Interviewer: What is the target?

Designer: It is a bacterial DNA-binding protein that activates transcription of copper-responsive genes. The site is a mostly helical patch with neighbouring loops, rich in basic side chains and tyrosines.

Interviewer: The target sequence is: MNISKVSKLTGVTSKTIRYYESIGLMPEPARAENGYRDYCDQDVEILRFIQSARKMGFPLKDVGNLLALWNDKNRASRDVRELAKRHIDEIESRIQELEDIRNTLKNLVDCCQGDDRPDCPILNSFAKESDCGCTE

The starting design, an 81-residue minibinder, is: GSSEEELMRILEELADEYFAARREVIAEADEEDREAAIDEAEDRLIARYIAFFEEQGIDDWEFERFFEMIDAMIEEFMRRQ

A model of the two together, with the target as the first chain:
């Protein structure tokens, strides 16, 4: 099947499929006699695996490691577990960063009067390292 | 800000080049060779996007999002033709 059909079956854009091939995440497909890409059912399965791991937030490097483990009949479940635990740690770090951003913005909003005046602590915070101008 | 505006401008230029190249391929290729010729043109486009994204320091988390944006821009260009 051609790349357009695979893209429709998987929901992965054809450009993303080509990107995965170019970085070696996915093997290059067979070529038809006229040189176009000819994908098989195994290629669709690999793409669905990649898509599922990406939806879980795994970086592409770790998706490559997961694919290698998936294809390894002698894999140890501890290797998969370790990779998942490291990813959980990355997610927890991102949650903390987002919480800090949320709290900073909440404080700036609480200091902003929301009126017609041009003075806005939100914009001042972006322009320079200034304190909230709010004095209540 | 201005860095994001420059990125969008470059992505639009690359989308324009893609559309022009695709139009030429469709016009010049025999029907049986057309899919392979389009395939080749898209490979060159993707290589240029990857090189540009790496030069800009864009995280691999963003590449898929930018490819979706590029597809949307190309579909808009195709619709307007």
């Amino acid at each position: 099947m051609n790349i357009s059909k695979v893209s429709k079956l998987t929901g992965v854009t054809s450009k993303t499929i080509r990107y995965y091939e170019s970085i070696g995440l996915m093997p290059e497909p067979a070529r038809a006699e006229n040189g176009y890409r000819d994908y098989c059912d195994q290629d669709v399965e690999i793409l669905r695996f990649i898509q599922s791991a990406r939806k879980m937030g795994f970086p592409l490097k770790d998706v490559g490691n997961l694919l290698a483990l998936w294809n390894d009949k002698n894999r140890a479940s501890r290797d998969v577990r370790e990779l998942a635990k490291r990813h959980i740690d990355e997610i927890e770090s991102r949650i903390q960063e987002l919480e800090d951003i949320r709290n900073t913005l909440k404080n700036l909003v609480d200091c902003c009067q929301g009126d017609d005046r041009p003075d806005c602590p939100i914009l001042n915070s972006f322009a320079k390292e200034s304190d909230c101008g709010c004095t209540e | 800000g201005s860095s994001e505006e420059e990125l969008m401008r470059i992505l639009e230029e690359l989308a324009d080049e893609y559309f022009a190249a695709r139009r030429e391929v469709i016009a010049e290729a025999d029907e049986e060779d057309r899919e392979a010729a389009i395939d080749e043109a898209e490979d060159r486009l993707i290589a240029r996007y990857i090189a540009f994204f790496e030069e800009q320091g864009i995280d691999d988390w963003e590449f898929e999002r930018f490819f979706e944006m590029i597809d949307a821009m190309i579909e808009e260009f195709m619709r307007r033709q």

How are its mutations judged?

Designer: Every structure and effect here is computed, not measured, and comes from comparing predicted interfaces. Each trial mutates the reference, meaning the best binder so far.

Interviewer: The first trial is D39N+F67Y. What do those residues touch?

Designer: Binder Asp39, on helix 2, forms a salt bridge with target Arg18 and hydrogen-bonds to the backbone of Arg37. Binder Phe67, on helix 3, rests against target Lys15 and Tyr19. The variant ranks lower, with no reliable placement. Either the lost charge or the added hydroxyl could be responsible.

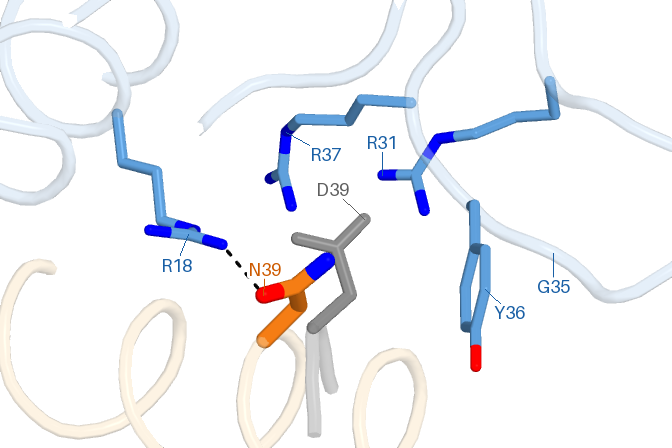
D39N near target Arg18 and Arg37, with the old side chain gray, the new one orange and target residues blue. Here and below, any dashes link polar atoms that lie close in one sampled model; only those that persist from model to model count as bonds in the text.

Interviewer: What about F67Q alone?

Designer: This replaces the ring lying against target Lys15 and Tyr19, and computed binding goes down. The arrangement becomes uncertain, but a polar amide is probably a poor substitute for that broad hydrophobic surface.

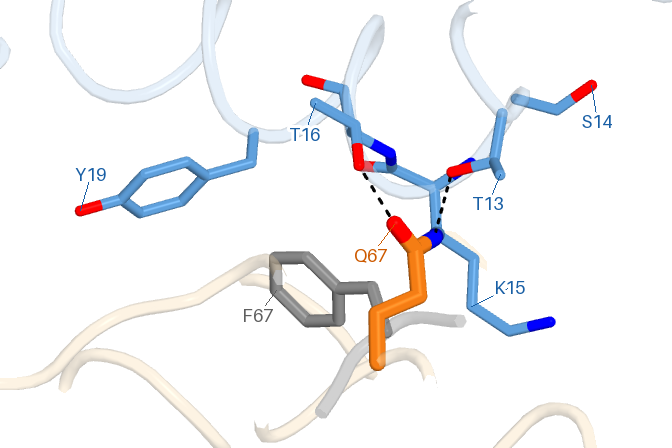
F67Q with target Lys15, Thr16 and Tyr19.

Interviewer: And L45Q, on helix 2?

Designer: Binder Leu45 has no consistent contact with the target. The mutation is predicted to be beneficial and enters the reference. Glutamine makes no consistent contact either, and binder Asp39 loses its hydrogen bond to the target's Arg37 backbone, so the contacts don't explain the gain.

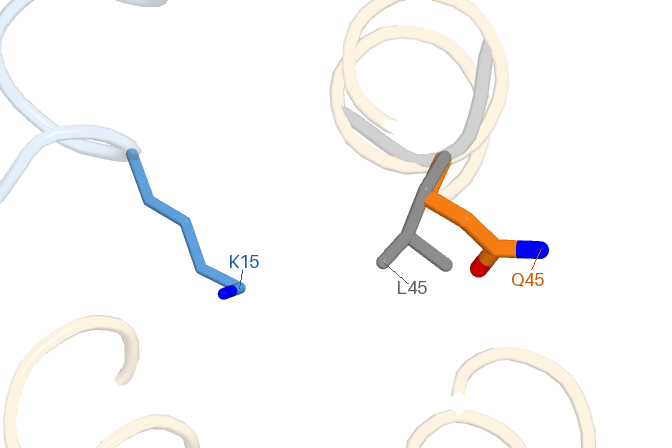
L45Q with target Lys15.

Interviewer: How does I50M fare?

Designer: Binder Ile50 leans on target Tyr19, and the mutant is expected to be a weaker binder. Methionine keeps that contact, and the Asp39 hydrogen bond returns. Perhaps the stiffer, branched isoleucine fits the ring better.

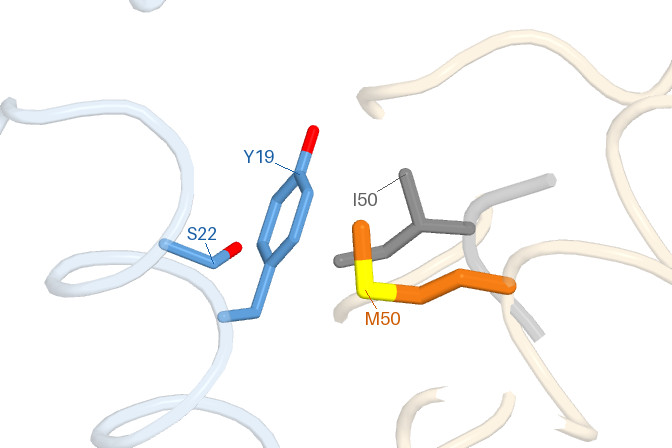
I50M with target Tyr19 and Ser22.

Interviewer: What happens with W61Y?

Designer: Binder Trp61, on helix 3, only grazes target Arg54 and the loop from Gly57 to Pro59. The swap is predicted to be neutral and is not kept. Tyrosine settles against Arg54 and Gly57, so a smaller ring seems sufficient.

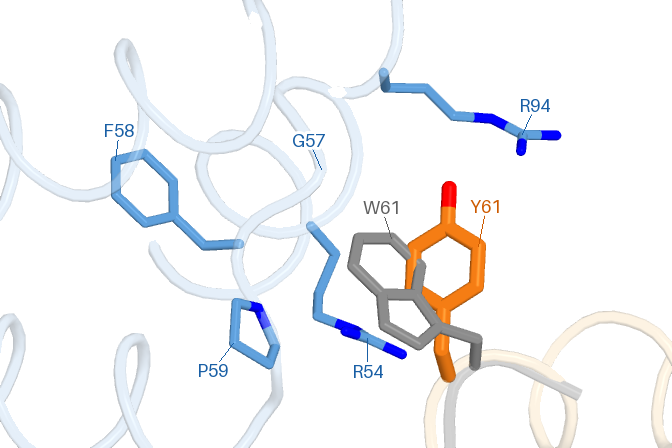
W61Y with target Arg54, Gly57, Phe58 and Pro59.

Interviewer: Next comes F63V+I74V, both on helix 3.

Designer: Binder Phe63 contacts target Tyr19, while binder Ile74 just brushes target Lys15. The pair ranks far higher and becomes the reference. The valines keep those contacts. Elsewhere, binder Tyr18 on helix 1 now lies against target Lys15 and hydrogen-bonds to it, and binder Glu35 hydrogen-bonds to target Tyr36, while binder Glu42 and Ile46 lose some packing. Smaller side chains may let the helices settle differently, though neither mutation can be credited alone.

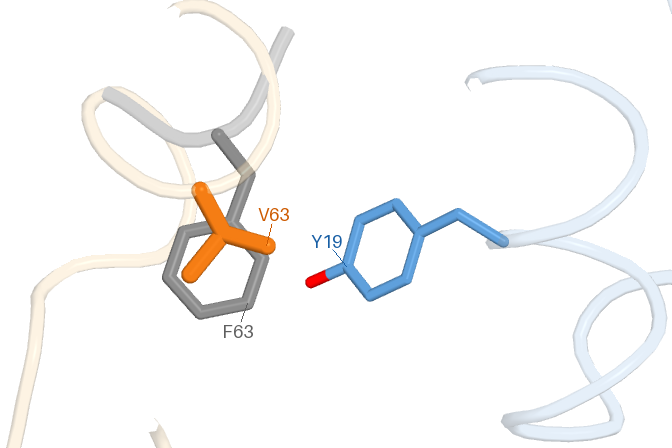
F63V with target Tyr19.

Interviewer: What does E42H+E68Q do?

Designer: Binder Glu42 forms salt bridges with target Lys15 and Arg18, and binder Glu68 skims target Thr13 and Thr16. Computed binding goes down sharply. His42 hydrogen-bonds to both basic residues, Gln68 still skims Thr13, and the contacts just gained by binder Tyr18 and Glu35 disappear. Lost charge pairing is a plausible cause, although the mutations aren't separated.

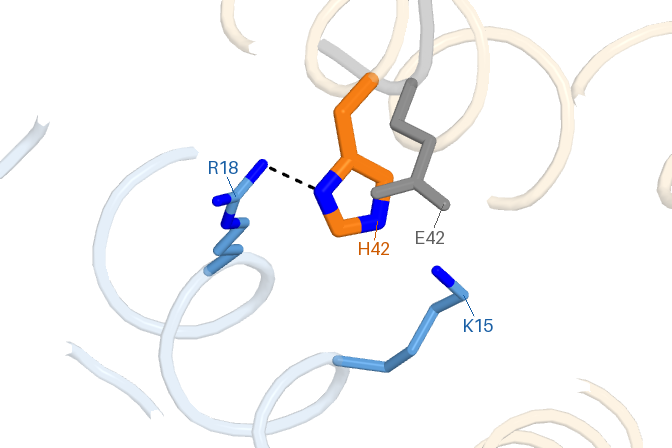
E42H with target Lys15 and Arg18.

Interviewer: And D39N+D60N?

Designer: In this reference, binder Asp39 pairs with target Arg18, Arg31 and Arg37. Binder Asp60 pairs with target Arg54, and also touches Leu60 and hydrogen-bonds to its backbone. This is expected to be a much weaker binder, and its position is unresolved. Asparagine keeps the shape but drops the charge, which suggests that charge matters at one or both positions.

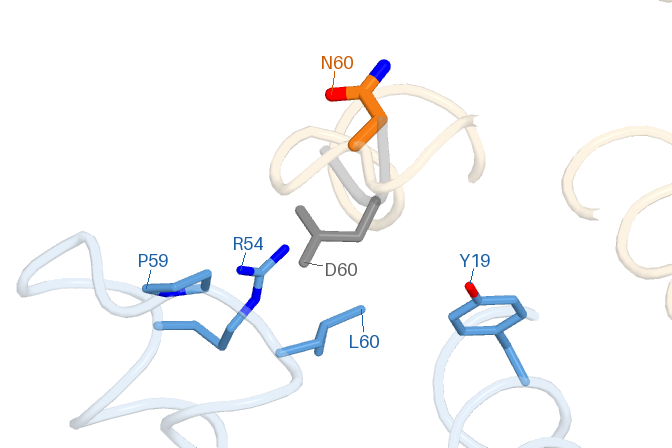
D60N with target Arg54, Pro59 and Leu60.

Interviewer: What about F67L?

Designer: Binder Phe67 still covers target Lys15 and Tyr19, and the mutation is predicted to diminish binding. Leucine touches Thr16 and Tyr19 but leaves Lys15. Binder Glu42 and Ile46 gain packing, while binder Tyr18 loses Lys15 and binder Glu64 slips off Tyr19. Being hydrophobic seems insufficient here, and the ring's size and flatness probably count.

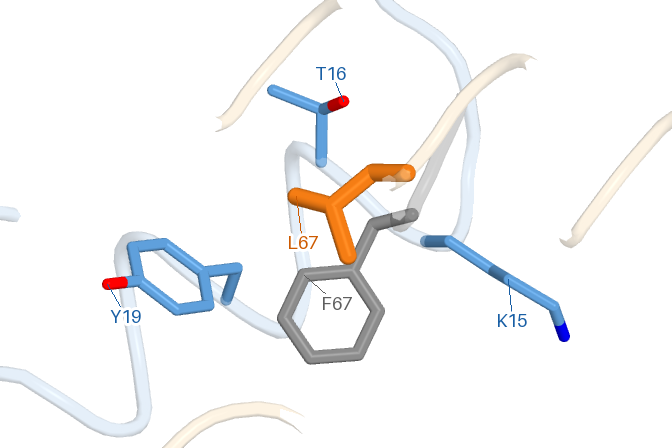
F67L with target Lys15, Thr16 and Tyr19.

Interviewer: How about W61Y+E68R?

Designer: Binder Trp61 now rests on target Arg54 and Gly57, and binder Glu68 lightly meets target Thr13 and Thr16. The variant ranks about level, so the reference stays. Tyr61 touches Arg54 and hydrogen-bonds to its backbone, while Arg68 lies against Thr13. Both positions appear tolerant, even of a charge reversal at 68.

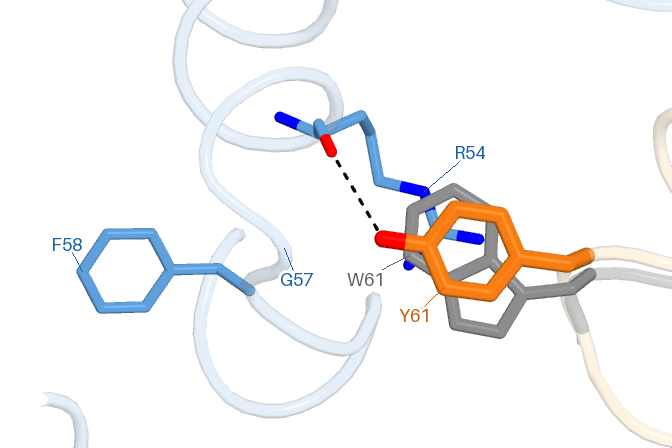
W61Y with target Arg54, Gly57 and Phe58.

Interviewer: Then E64D, which shortens a side chain on helix 3.

Designer: Binder Glu64 lies against target Tyr19 and Tyr20, hydrogen-bonds to Tyr20 and forms a salt bridge with Arg54. The mutation is predicted to be strongly deleterious. Aspartate keeps the salt bridge but loses both tyrosines, and binder Tyr18 lets go of target Lys15. Glutamate's extra carbon apparently lets it serve the rings and the arginine together.

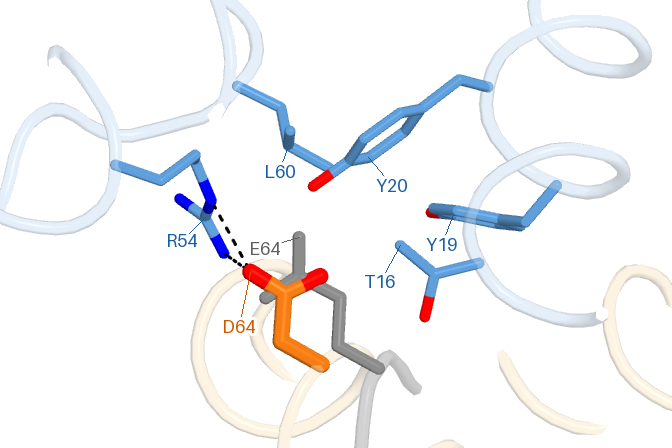
E64D with target Tyr19, Tyr20 and Arg54.

Interviewer: And E64N+F67Q?

Designer: Binder Glu64 spans those target tyrosines and Arg54, and binder Phe67 shares Tyr19 with it. The pair ranks much lower, without a dependable model of the complex. Asparagine is short and uncharged, and F67Q already ranks lower alone, so both may contribute.

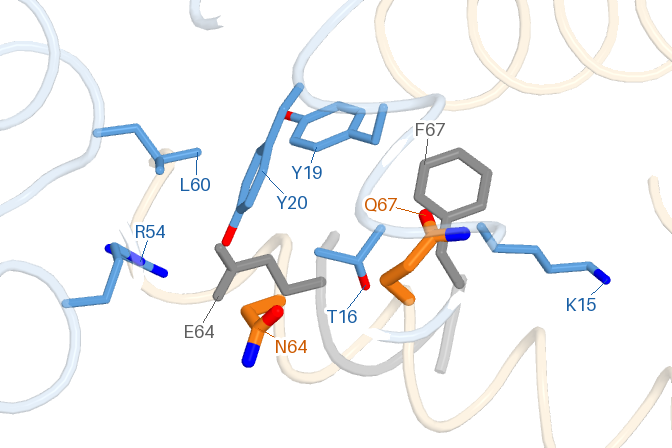
E64N+F67Q with target Lys15, Tyr19, Tyr20 and Arg54.

Interviewer: What about E64L+F67R?

Designer: The same binder residues change, Glu64 beside target Tyr20 and Arg54, and Phe67 beside target Lys15. Computed binding goes down steeply, and the new contacts can't be trusted. Leucine cannot form a salt bridge, and arginine would bring positive charge close to Lys15.

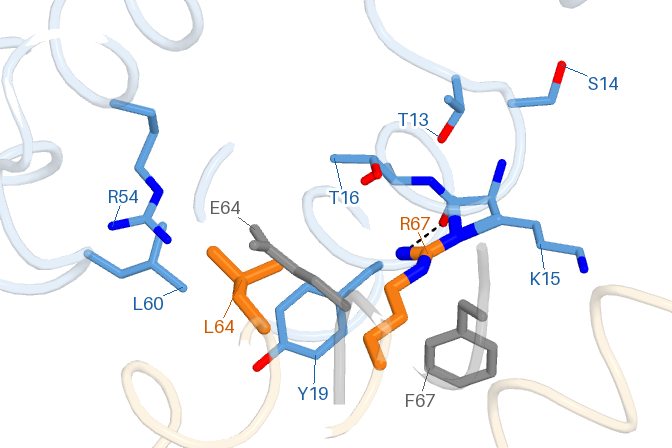
E64L+F67R with target Lys15, Tyr19 and Arg54.

Interviewer: How does E64R+E68R compare?

Designer: Binder Glu64 pairs with target Arg54, while binder Glu68 only skirts the target's threonines. A far weaker binder is expected, with no clear docking position. Since E68R is tolerated alongside W61Y, suspicion falls on Arg64, which could repel Arg54.

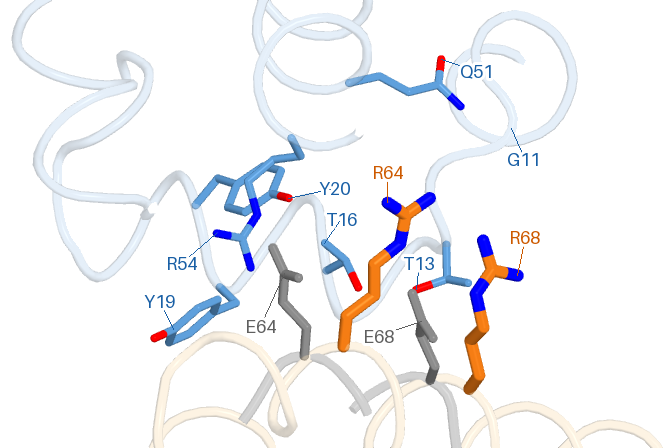
E64R+E68R with target Thr13, Thr16, Tyr20 and Arg54.

Interviewer: And E64S+F67I?

Designer: Binder Glu64 and Phe67 both flank target Tyr19, and replacing them this way is predicted to diminish binding greatly. The placement is again uncertain. Serine lacks glutamate's reach and charge, and isoleucine lacks the flat ring, so either could matter.

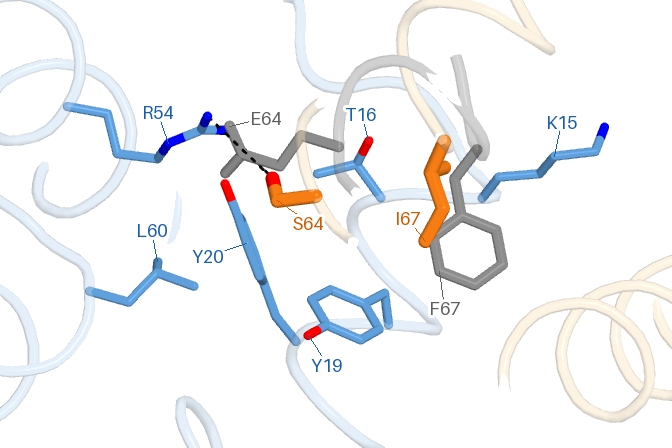
E64S+F67I with target Lys15, Tyr19, Tyr20 and Arg54.

Interviewer: What happens with A36H+I70L?

Designer: Binder Ala36, on helix 2, has no lasting target contact in this reference, and binder Ile70, on helix 3, touches target Lys15. The pair is predicted to boost binding and is carried forward. His36 rests on target Gly35 and makes a backbone hydrogen bond with target Tyr36, while Leu70 stays against Lys15. The added loop contact may help, but leucine's share is unknown.

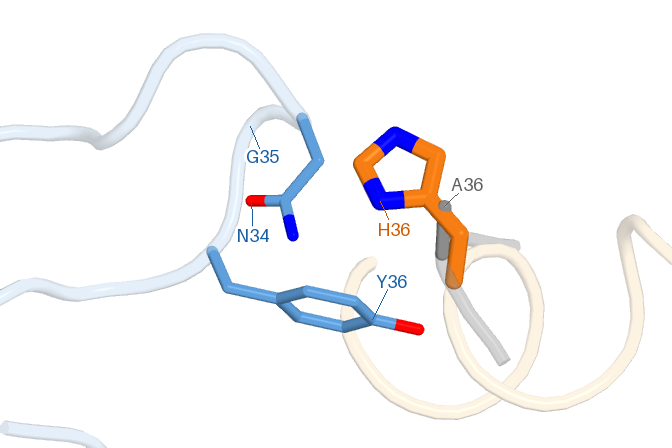
A36H with target Asn34, Gly35 and Tyr36.

Interviewer: What about Y18H+E42I?

Designer: Binder Tyr18 touches and hydrogen-bonds to target Lys15, and binder Glu42 pairs with target Lys15 and Arg18. The variant ranks far lower. His18 hardly reaches Lys15, Ile42 meets Arg18 without a salt bridge, and binder His36 loses its hydrogen bond. As with E42H+E68Q, this basic patch probably misses its acidic partner, though the shorter ring may also cost something.

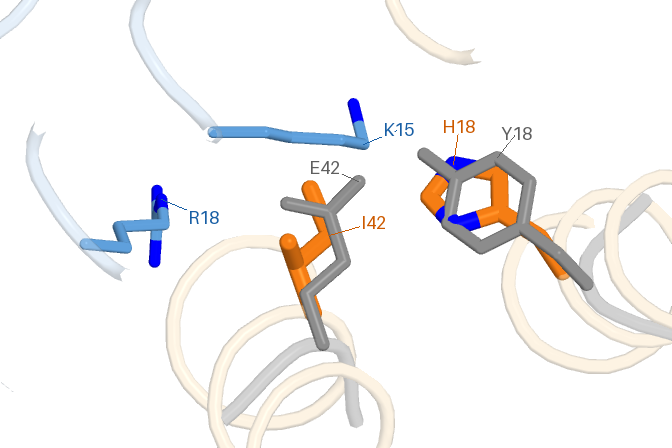
Y18H+E42I with target Lys15 and Arg18.

Interviewer: And A47L+D71E?

Designer: Binder Ala47 has no regular target contact. Binder Asp71 hydrogen-bonds to target Thr13 and the backbone of Ser14 and Lys15, and forms a salt bridge with Lys15. The combination is predicted to be deleterious. Leu47 grazes target Ser22. Glu71 keeps the backbone bonds but loses the Thr13 hydrogen bond and the salt bridge, and binder His36 loses its bond too. Shorter aspartate may fit this helix start better, but A47L could contribute.

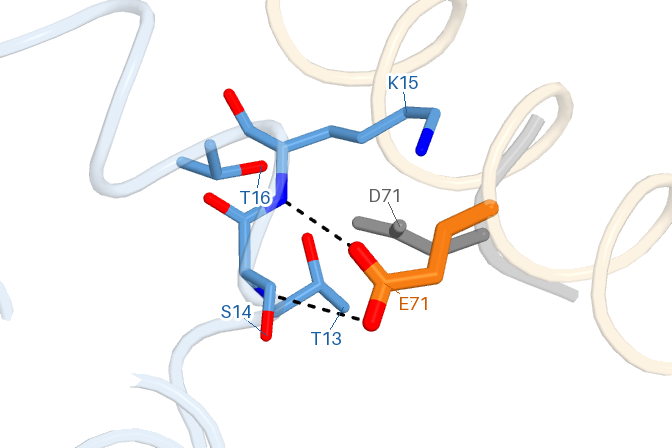
D71E with target Thr13, Ser14 and Lys15.

Interviewer: Which design comes out best overall?

Designer: The one carrying A36H+L45Q+F63V+I70L+I74V. It ranks far higher than the start and has a confidently predicted interface.

Its sequence is: GSSEEELMRILEELADEYFAARREVIAEADEEDREHAIDEAEDRQIARYIAFFEEQGIDDWEVERFFEMLDAMVEEFMRRQ

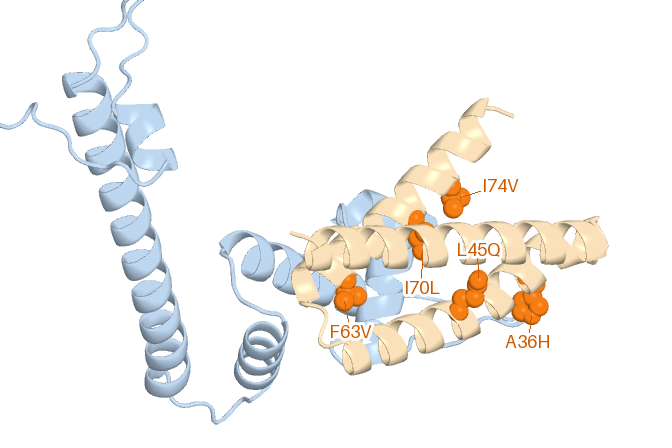
The final complex, with the target pale blue, the binder pale orange and side chains that differ from the start as orange spheres.

Interviewer: So what does this target want from a binder?

Designer: The predictions favor acids facing its basic residues: binder Asp39 and Asp43 at the cluster of Arg18, Arg31 and Arg37, Glu42 between Lys15 and Arg18, Asp60 at Arg54, and Asp71 at Lys15. Binder position 64 has the clearest need, a glutamate long enough to reach both target Tyr20 and Arg54.

Around target Tyr19 and Lys15, they favor binder Phe67 and Ile50, with Tyr18 reaching the lysine. Valines at 63 and 74 are favored as a pair, as are His36 and Leu70. Gln45 is favored for unclear reasons, and positions 61 and 68 look flexible. The predictions argue against neutralizing the salt-bridging acids, shortening Glu64 or replacing the ring of Phe67.